Designing a nanobody against a Synechococcus nif11-like domain

The target is a putative nif11-like leader peptide domain protein from an unclassified Synechococcus: MTDSSPSNKLINFCKLLDESNDLQSQIKQATTPKQIIAIAASNGRKISYKELRIWSKELKAPYFPWAEKGNEWRRNFFS

The starting binder is a nanobody: QVQLQESGGGLVQAGGSLRLSCAKSGRGYSTYVMGWFRQAPGKEREFVAAIIWSDGTANYADSVKGRFTILRDKGMNTAYLQMNSLEPEDTAVYYCAAYLISDETDEFEDFWGQGTQVTVSS

Modelled complex:
């Protein structure tokens, strides 16, 4: 499934992450997608599991848990 | 069915303090995040503070950092917002919000309290 662009909610969350080392650390330490959703919600940003999974290939910033990992690792994180 | 019971609002002079409470009741959902948003007349609802239920990590809007503290009591299923050094600009209706996960479906769902008025006079 390919969408042309991510939602404004996901974009807004990524902008917040780029501005906050503390949030980046929280996201890097996450071990499940639900933890990422909780971190976003605890900062007032609601993102869905489906959207996070769909866009995970494009979310390459070093603070994502799947950054610099292989596709198999990323798929397992979302399984 | 899930209910969020809010309390603790009221009128206070600038520089004063208030504590808001939000208690979750009902079965079938586990708490992931609880927090507050606020809305002043003519303004959009804005994020205030929230706490991750499992580990107690708290996050705050920049406008309240250093003045507000969010805490949780897992045994009472209750979150608290301690508001110190209140300013007239903090005047708003404060809404408790919870991101819960269904024990049955494993899906997230929003729940909101009824709102409580906080008025800070100068």
């Amino acid at each position: 499934m390919t969408d042309s662009s991510p939602s404004n909610k996901l974009i807004n969350f990524c902008k917040l992450l780029d501005e906050s080392n503390d949030l980046q650390s929280q996201i890097k330490q996450a071990t499940t997608p639900k933890q990422i959703i909780a971190i976003a919600a605890s900062n007032g940003r609601k993102i869905s599991y489906k959207e996070l999974r769909i866009w995970s290939k494009e979310l390459k910033a070093p603070y994502f848990p799947w950054a610099e990992k292989g596709n198999e690792w990323r798929r397992n994180f979302f399984s | 069915q899930v209910q969020l019971q809010e309390s603790g609002g009221g009128l206070v002079q600038a520089g004063g303090s208030l504590r808001l409470s939000c208690a979750k009741s009902g079965r079938g959902y586990s708490t992931y995040v609880m927090g507050w948003f606020r809305q002043a007349p003519g303004k959009e609802r804005e994020f205030v503070a929230a706490i991750i239920w499992s580990d107690g990590t708290a996050n705050y809007a920049d406008s309240v950092k250093g003045r507000f503290t969010i805490l949780r009591d897992k045994g009472m299923n209750t979150a608290y917002l301690q508001m110190n050094s209140l300013e007239p600009e903090d005047t708003a209706v404060y809404y408790c919000a919870a991101y819960l996960i269904s024990d049955e479906t494993d899906e997230f769902e929003d729940f909101w309290g009824q709102g409580t008025q906080v008025t800070v006079s100068s």

The site on the target comprises D22, Q26, P33, K34, I37, A38, I39, A41, S42, N43 and Y49 in helices, with G44 and K46 in a loop. Numbering runs sequentially along each chain, without an antibody scheme. All structures and binding effects here are computed, not measured, and may be mistaken.

What happens with A50->L/T57->S in the binder's CDR2, where A50 rests on target S42 and T57 grazes target Q26? The candidate ranks far worse than the start, and no reliable complex emerges. Leucine may be too bulky beside S42, though the replacements are not tested separately.

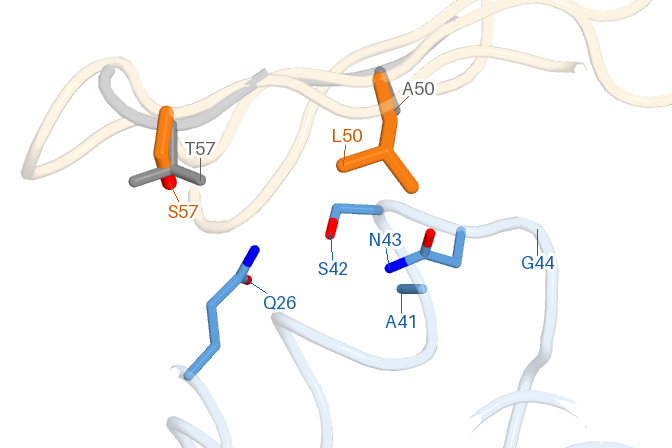
A50->L/T57->S overlaid on the earlier pose near target Q26 and S42, with old side chains gray, new ones orange and target residues blue. The close-ups each come from a single predicted structure, whose polar contacts are dashed; some don't hold up in repeat predictions, and the text doesn't count them.

Binder Y99, in CDR3, lies against target A41 and K46, so what does Y99->F do? The ranking hardly moves. Phenylalanine keeps those contacts and also reaches target I37, suggesting that the hydroxyl is dispensable.

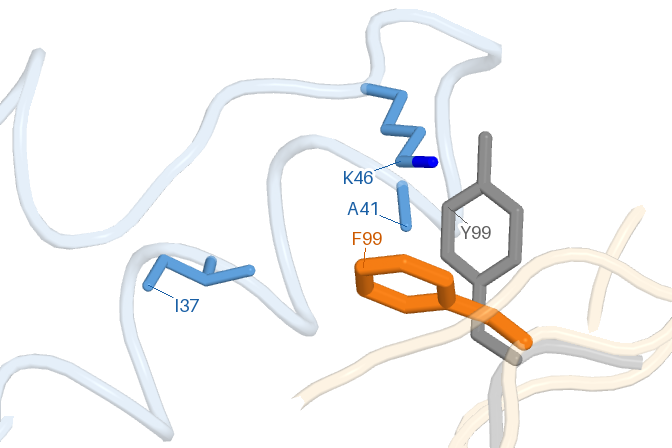
Y99->F with target I37, A41 and K46.

How does V33->Y/Y99->V fare, given that V33 in CDR1 sits on target A38, A41 and S42, and Y99 on A41 and K46? The predicted loss is large, and the binder's placement becomes uncertain. Tyrosine could crowd the helix, while valine could fall short of K46.

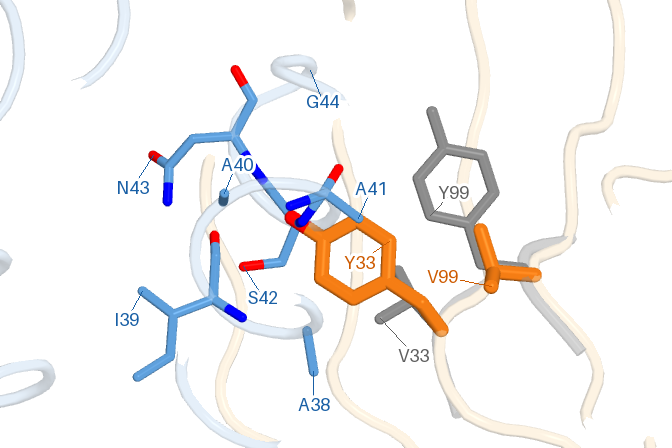
V33->Y/Y99->V overlaid on the earlier pose near target A38, A41 and S42.

What follows from D110->Q, which replaces a CDR3 aspartate that leans on target K46 and forms a salt bridge with it? The predicted effect is about neutral. Glutamine only brushes K46, so this charge pair seems to contribute little.

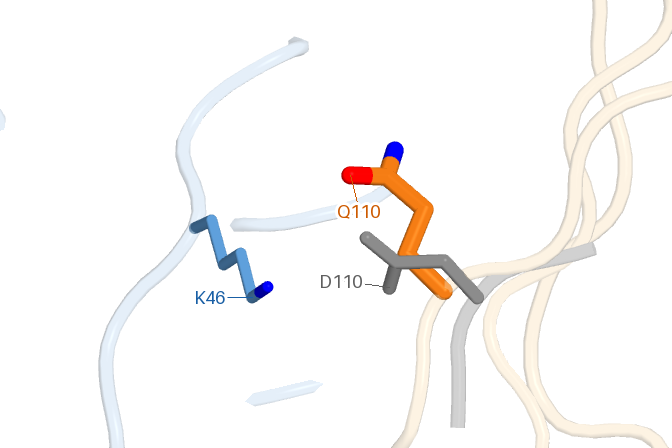
D110->Q with target K46.

Binder N59, in CDR2, hydrogen-bonds to target S42 and touches N43, while D110 pairs with target K46. Where does N59->E/D110->G land? It ranks far worse, with no dependable pose. Since D110 tolerates glutamine, suspicion falls on the longer, charged E59, although glycine might also loosen CDR3.

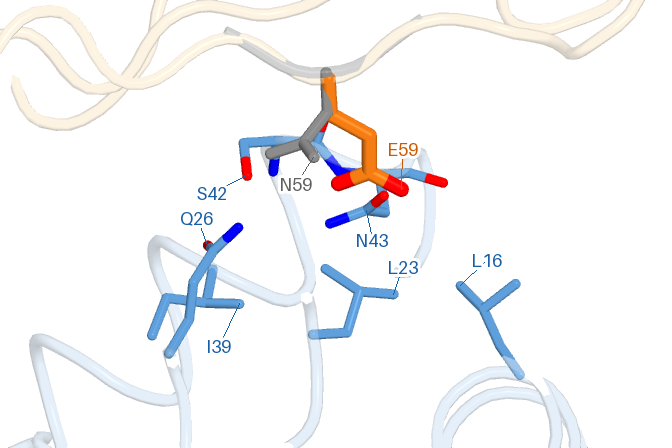
N59->E overlaid on the earlier pose near target Q26, S42 and N43.

And Y32->R/F108->P, where Y32 in CDR1 contacts target K34 and F108 in CDR3 covers K34 and I37? The predicted effect is strongly negative, and the model finds no convincing arrangement. Arginine may repel K34, and proline may distort the loop.

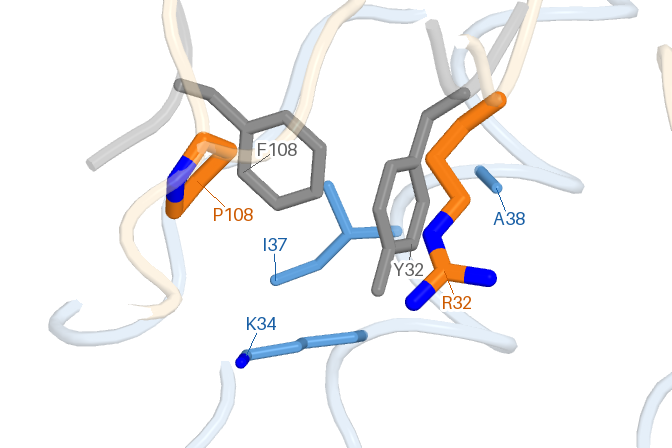
Y32->R/F108->P with target K34, I37 and A38.

What comes of V33->N/N59->Q, which alters the valine on target A38, A41 and S42 and the asparagine bonded to S42? This is a large predicted loss, without a trustworthy complex. A polar amide probably suits the alanine patch poorly, and glutamine's extra length could misplace the hydrogen bond.

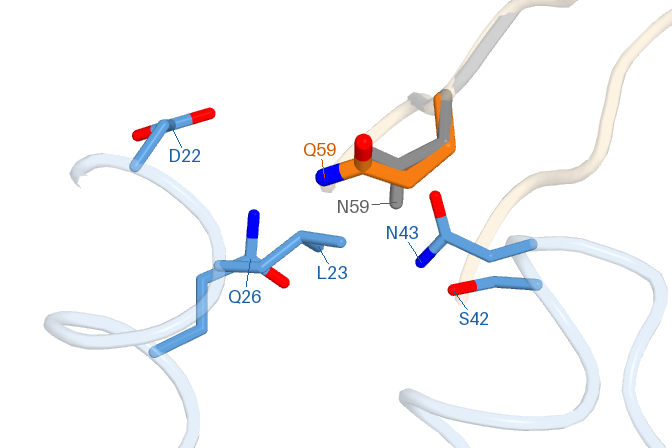
N59->Q overlaid on the earlier pose near target Q26, S42 and N43.

Binder A50 and N59 both meet target S42, so how does A50->V/N59->D rank? It ranks far worse, and its pose is unresolved. Valine adds branching in what may be a tight space, and aspartate cannot donate a hydrogen bond as asparagine can. Either could be responsible.

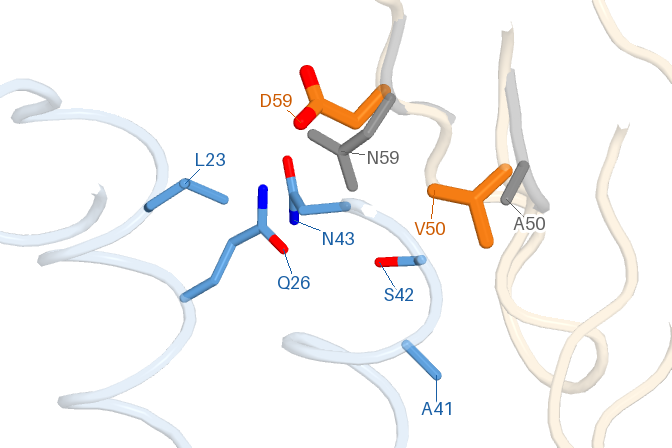
A50->V/N59->D overlaid on the earlier pose near target A41, S42 and N43.

What about F108->L, replacing the ring that lies on target K34 and I37? The predicted gain is large, and this becomes the best design so far. L108 nestles against I37 and K46. Binder I101 gains target I37 and A38, and binder T31 meets K34, while Y32 leaves K34 and D110 keeps only its salt bridge to K46. The smaller hydrophobic side chain probably lets CDR3 settle more snugly on the helix.

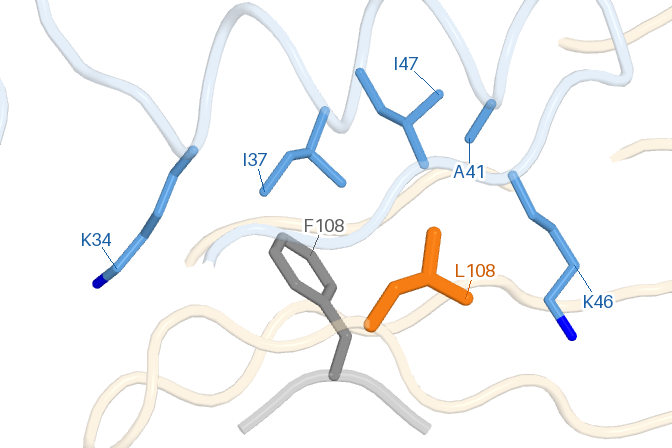
F108->L with target K34, I37 and K46.

With L108 in place, CDR3 residue D106 touches target K34 and Y49 and makes a salt bridge with K34. What does D106->N do? The candidate ranks better and is carried forward. Asparagine still touches both residues but gives up the salt bridge. The contacts do not explain the gain, though a neutral amide may be more comfortable in this acidic loop.

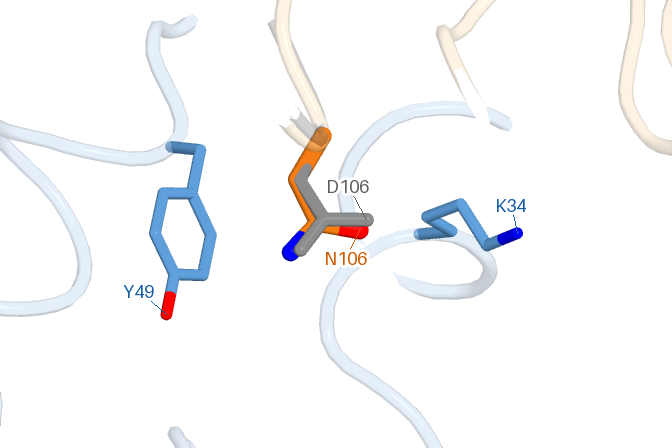
D106->N with target K34 and Y49.

How does I52->S/Y99->A compare, when I52 in CDR2 presses on target I39 and S42, and Y99 on A41 and K46? It ranks far worse than the best design so far. S52 has no lasting hold on the target, and A99 only skims A41. Lost hydrophobic packing is the likely cost, though its division between the two is unknown.

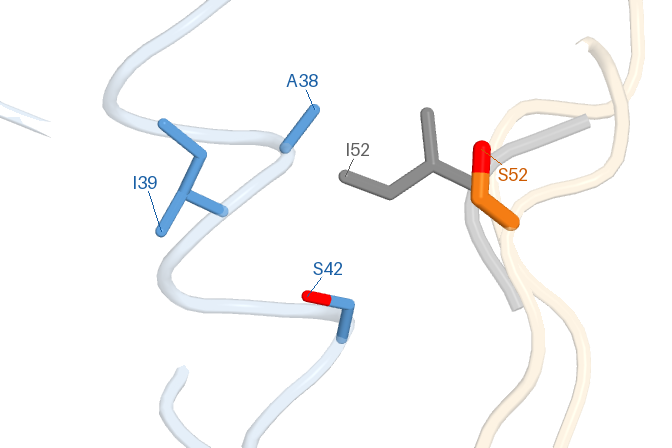
I52->S with target A38, I39 and S42.

What results from combining Y99->F/D110->Q, at the ring on target A41 and K46 and the salt bridge to K46? The ranking is essentially unchanged, and neither replacement is kept. F99 preserves the packing, Q110 hydrogen-bonds to K46, and binder E107 now touches and hydrogen-bonds to target S48. These polar contacts seem an even trade for the charge pair.

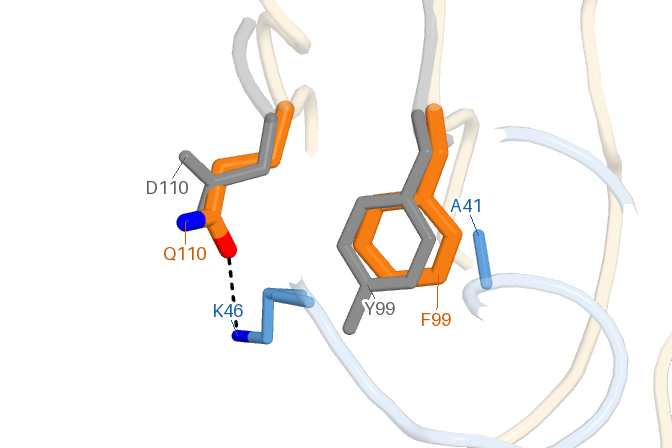
Y99->F/D110->Q with target A41 and K46.

Binder V33 rests on target A38, A41 and S42, while T105 in CDR3 only grazes target Y49. What is the effect of V33->T/T105->V? The predicted effect is strongly negative, with no credible pose. Threonine resembles valine in shape, so its hydroxyl may be unwelcome on this largely nonpolar patch, but V105 could share the blame.

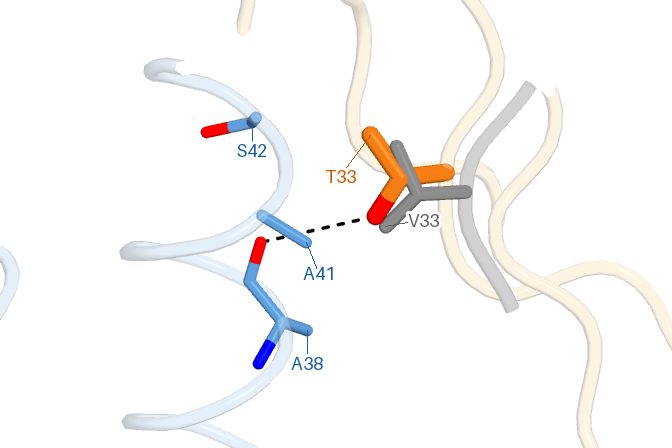
V33->T with target A38, A41 and S42.

What does T105->N do alone, at that glancing contact with target Y49? It ranks about level and is not adopted. Asparagine brushes Y49 just as lightly, as suits a position on the rim of the interface.

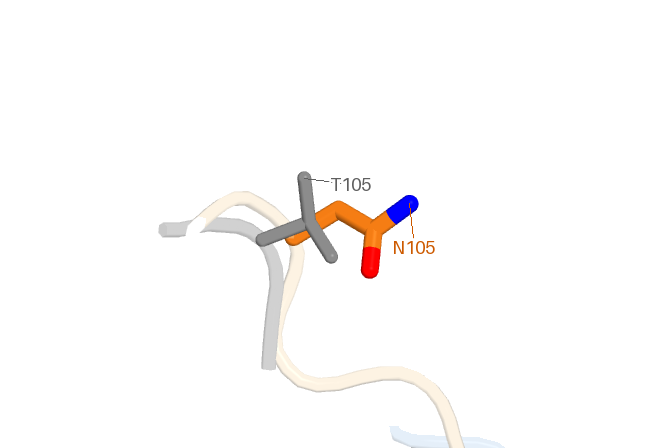
T105->N, with no target residue close enough to be drawn.

How about Y99->A/N106->G, where Y99 meets target A41 and K46, and N106 meets K34 and Y49? A large predicted loss follows. A99 scarcely reaches A41 and G106 drifts out of steady contact, although binder I52 picks up target A38. Trimming both side chains probably leaves CDR3 with too little support.

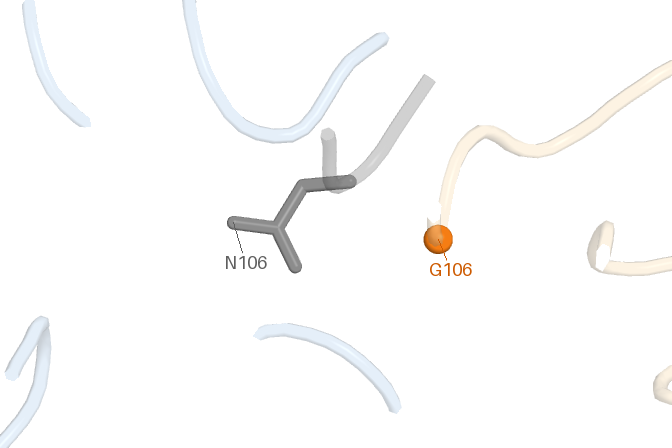
N106->G with the old binder overlaid on the new pose and no target residue close enough to be drawn.

Binder Y32 now has no steady contact, and A50 still rests on target S42. Where does Y32->D/A50->G come out? It ranks better, becoming the best design so far. D32 forms a salt bridge with target K34, and G50 barely meets S42. Binder I101 gains a backbone hydrogen bond to K34, and N106 trades its packing on K34 for a hydrogen bond to that residue's backbone. The new charge pair or the extra room could explain the gain, and neither is tested alone.

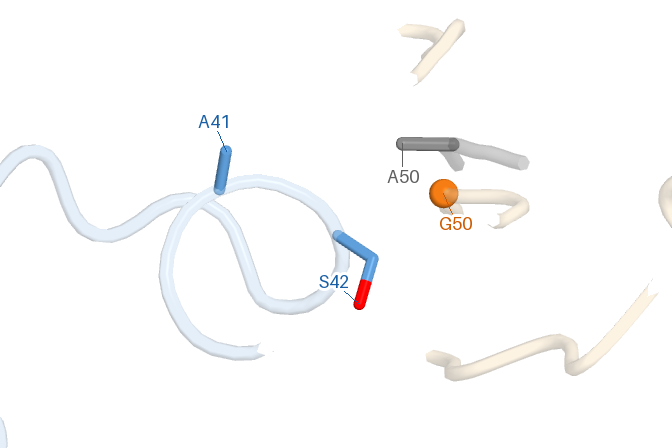
A50->G with target A41 and S42.

What happens with G50->R, where the glycine only just touches target S42? The predicted loss is large, and no reliable complex forms in the model. As the sole replacement, arginine accounts for it, probably through a lack of room, which also fits the leucine and valine candidates.

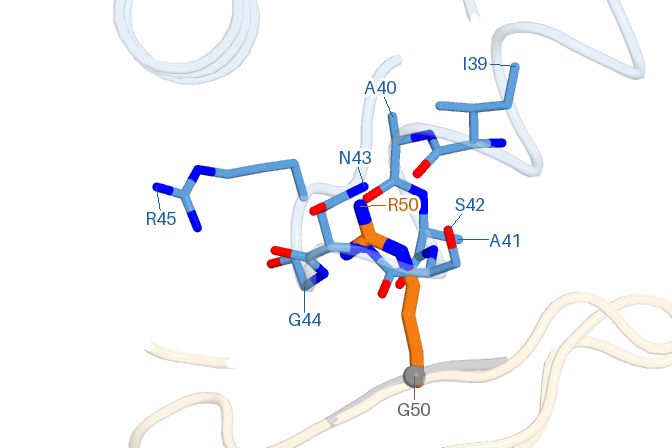
G50->R overlaid on the earlier pose near target A41, S42, N43 and G44.

The best design overall carries Y32->D/A50->G/D106->N/F108->L, ranks far better than the start and has a confidently predicted interface: QVQLQESGGGLVQAGGSLRLSCAKSGRGYSTDVMGWFRQAPGKEREFVAGIIWSDGTANYADSVKGRFTILRDKGMNTAYLQMNSLEPEDTAVYYCAAYLISDETNELEDFWGQGTQVTVSS

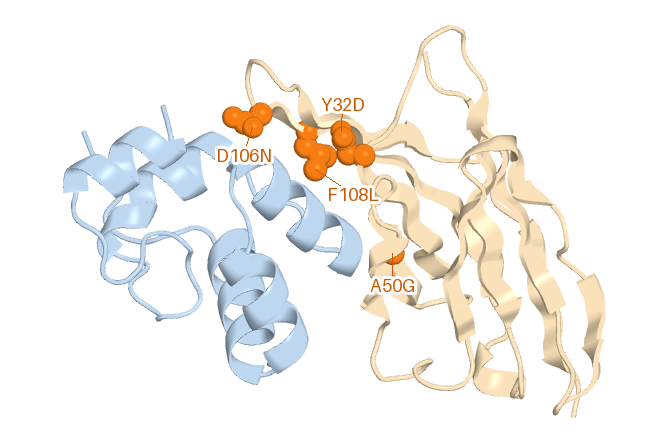
The final complex, with the target pale blue, the binder pale orange and side chains that differ from the start as orange spheres.

The predictions favor a close hydrophobic fit along the target helix from I37 to S42. Binder V33 covers A38, A41 and S42, I52 meets I39, and I101 lies on K34, I37 and A38. Binder position 108 does much better with leucine than phenylalanine, and position 99 accepts either tyrosine or phenylalanine. Framework residues F37 and F47, never varied, rest on target G44, with F47 also on S42 and N43.

Around this core, the predictions favor a tiny residue at binder position 50, neutral asparagine at 106, and keeping N59, which ends up hydrogen-bonded to target Q26 and S42. Target K34 pairs with binder D32 and D103, whereas the salt bridge from D110 to target K46 appears optional, and position 105 tolerates asparagine. They argue against bulk at 50 and, less firmly because these replacements came in pairs, against polar or large residues at 33, any of the tested substitutes at 59, small ones at 52 or 99, arginine at 32, glycine at 106 and proline at 108.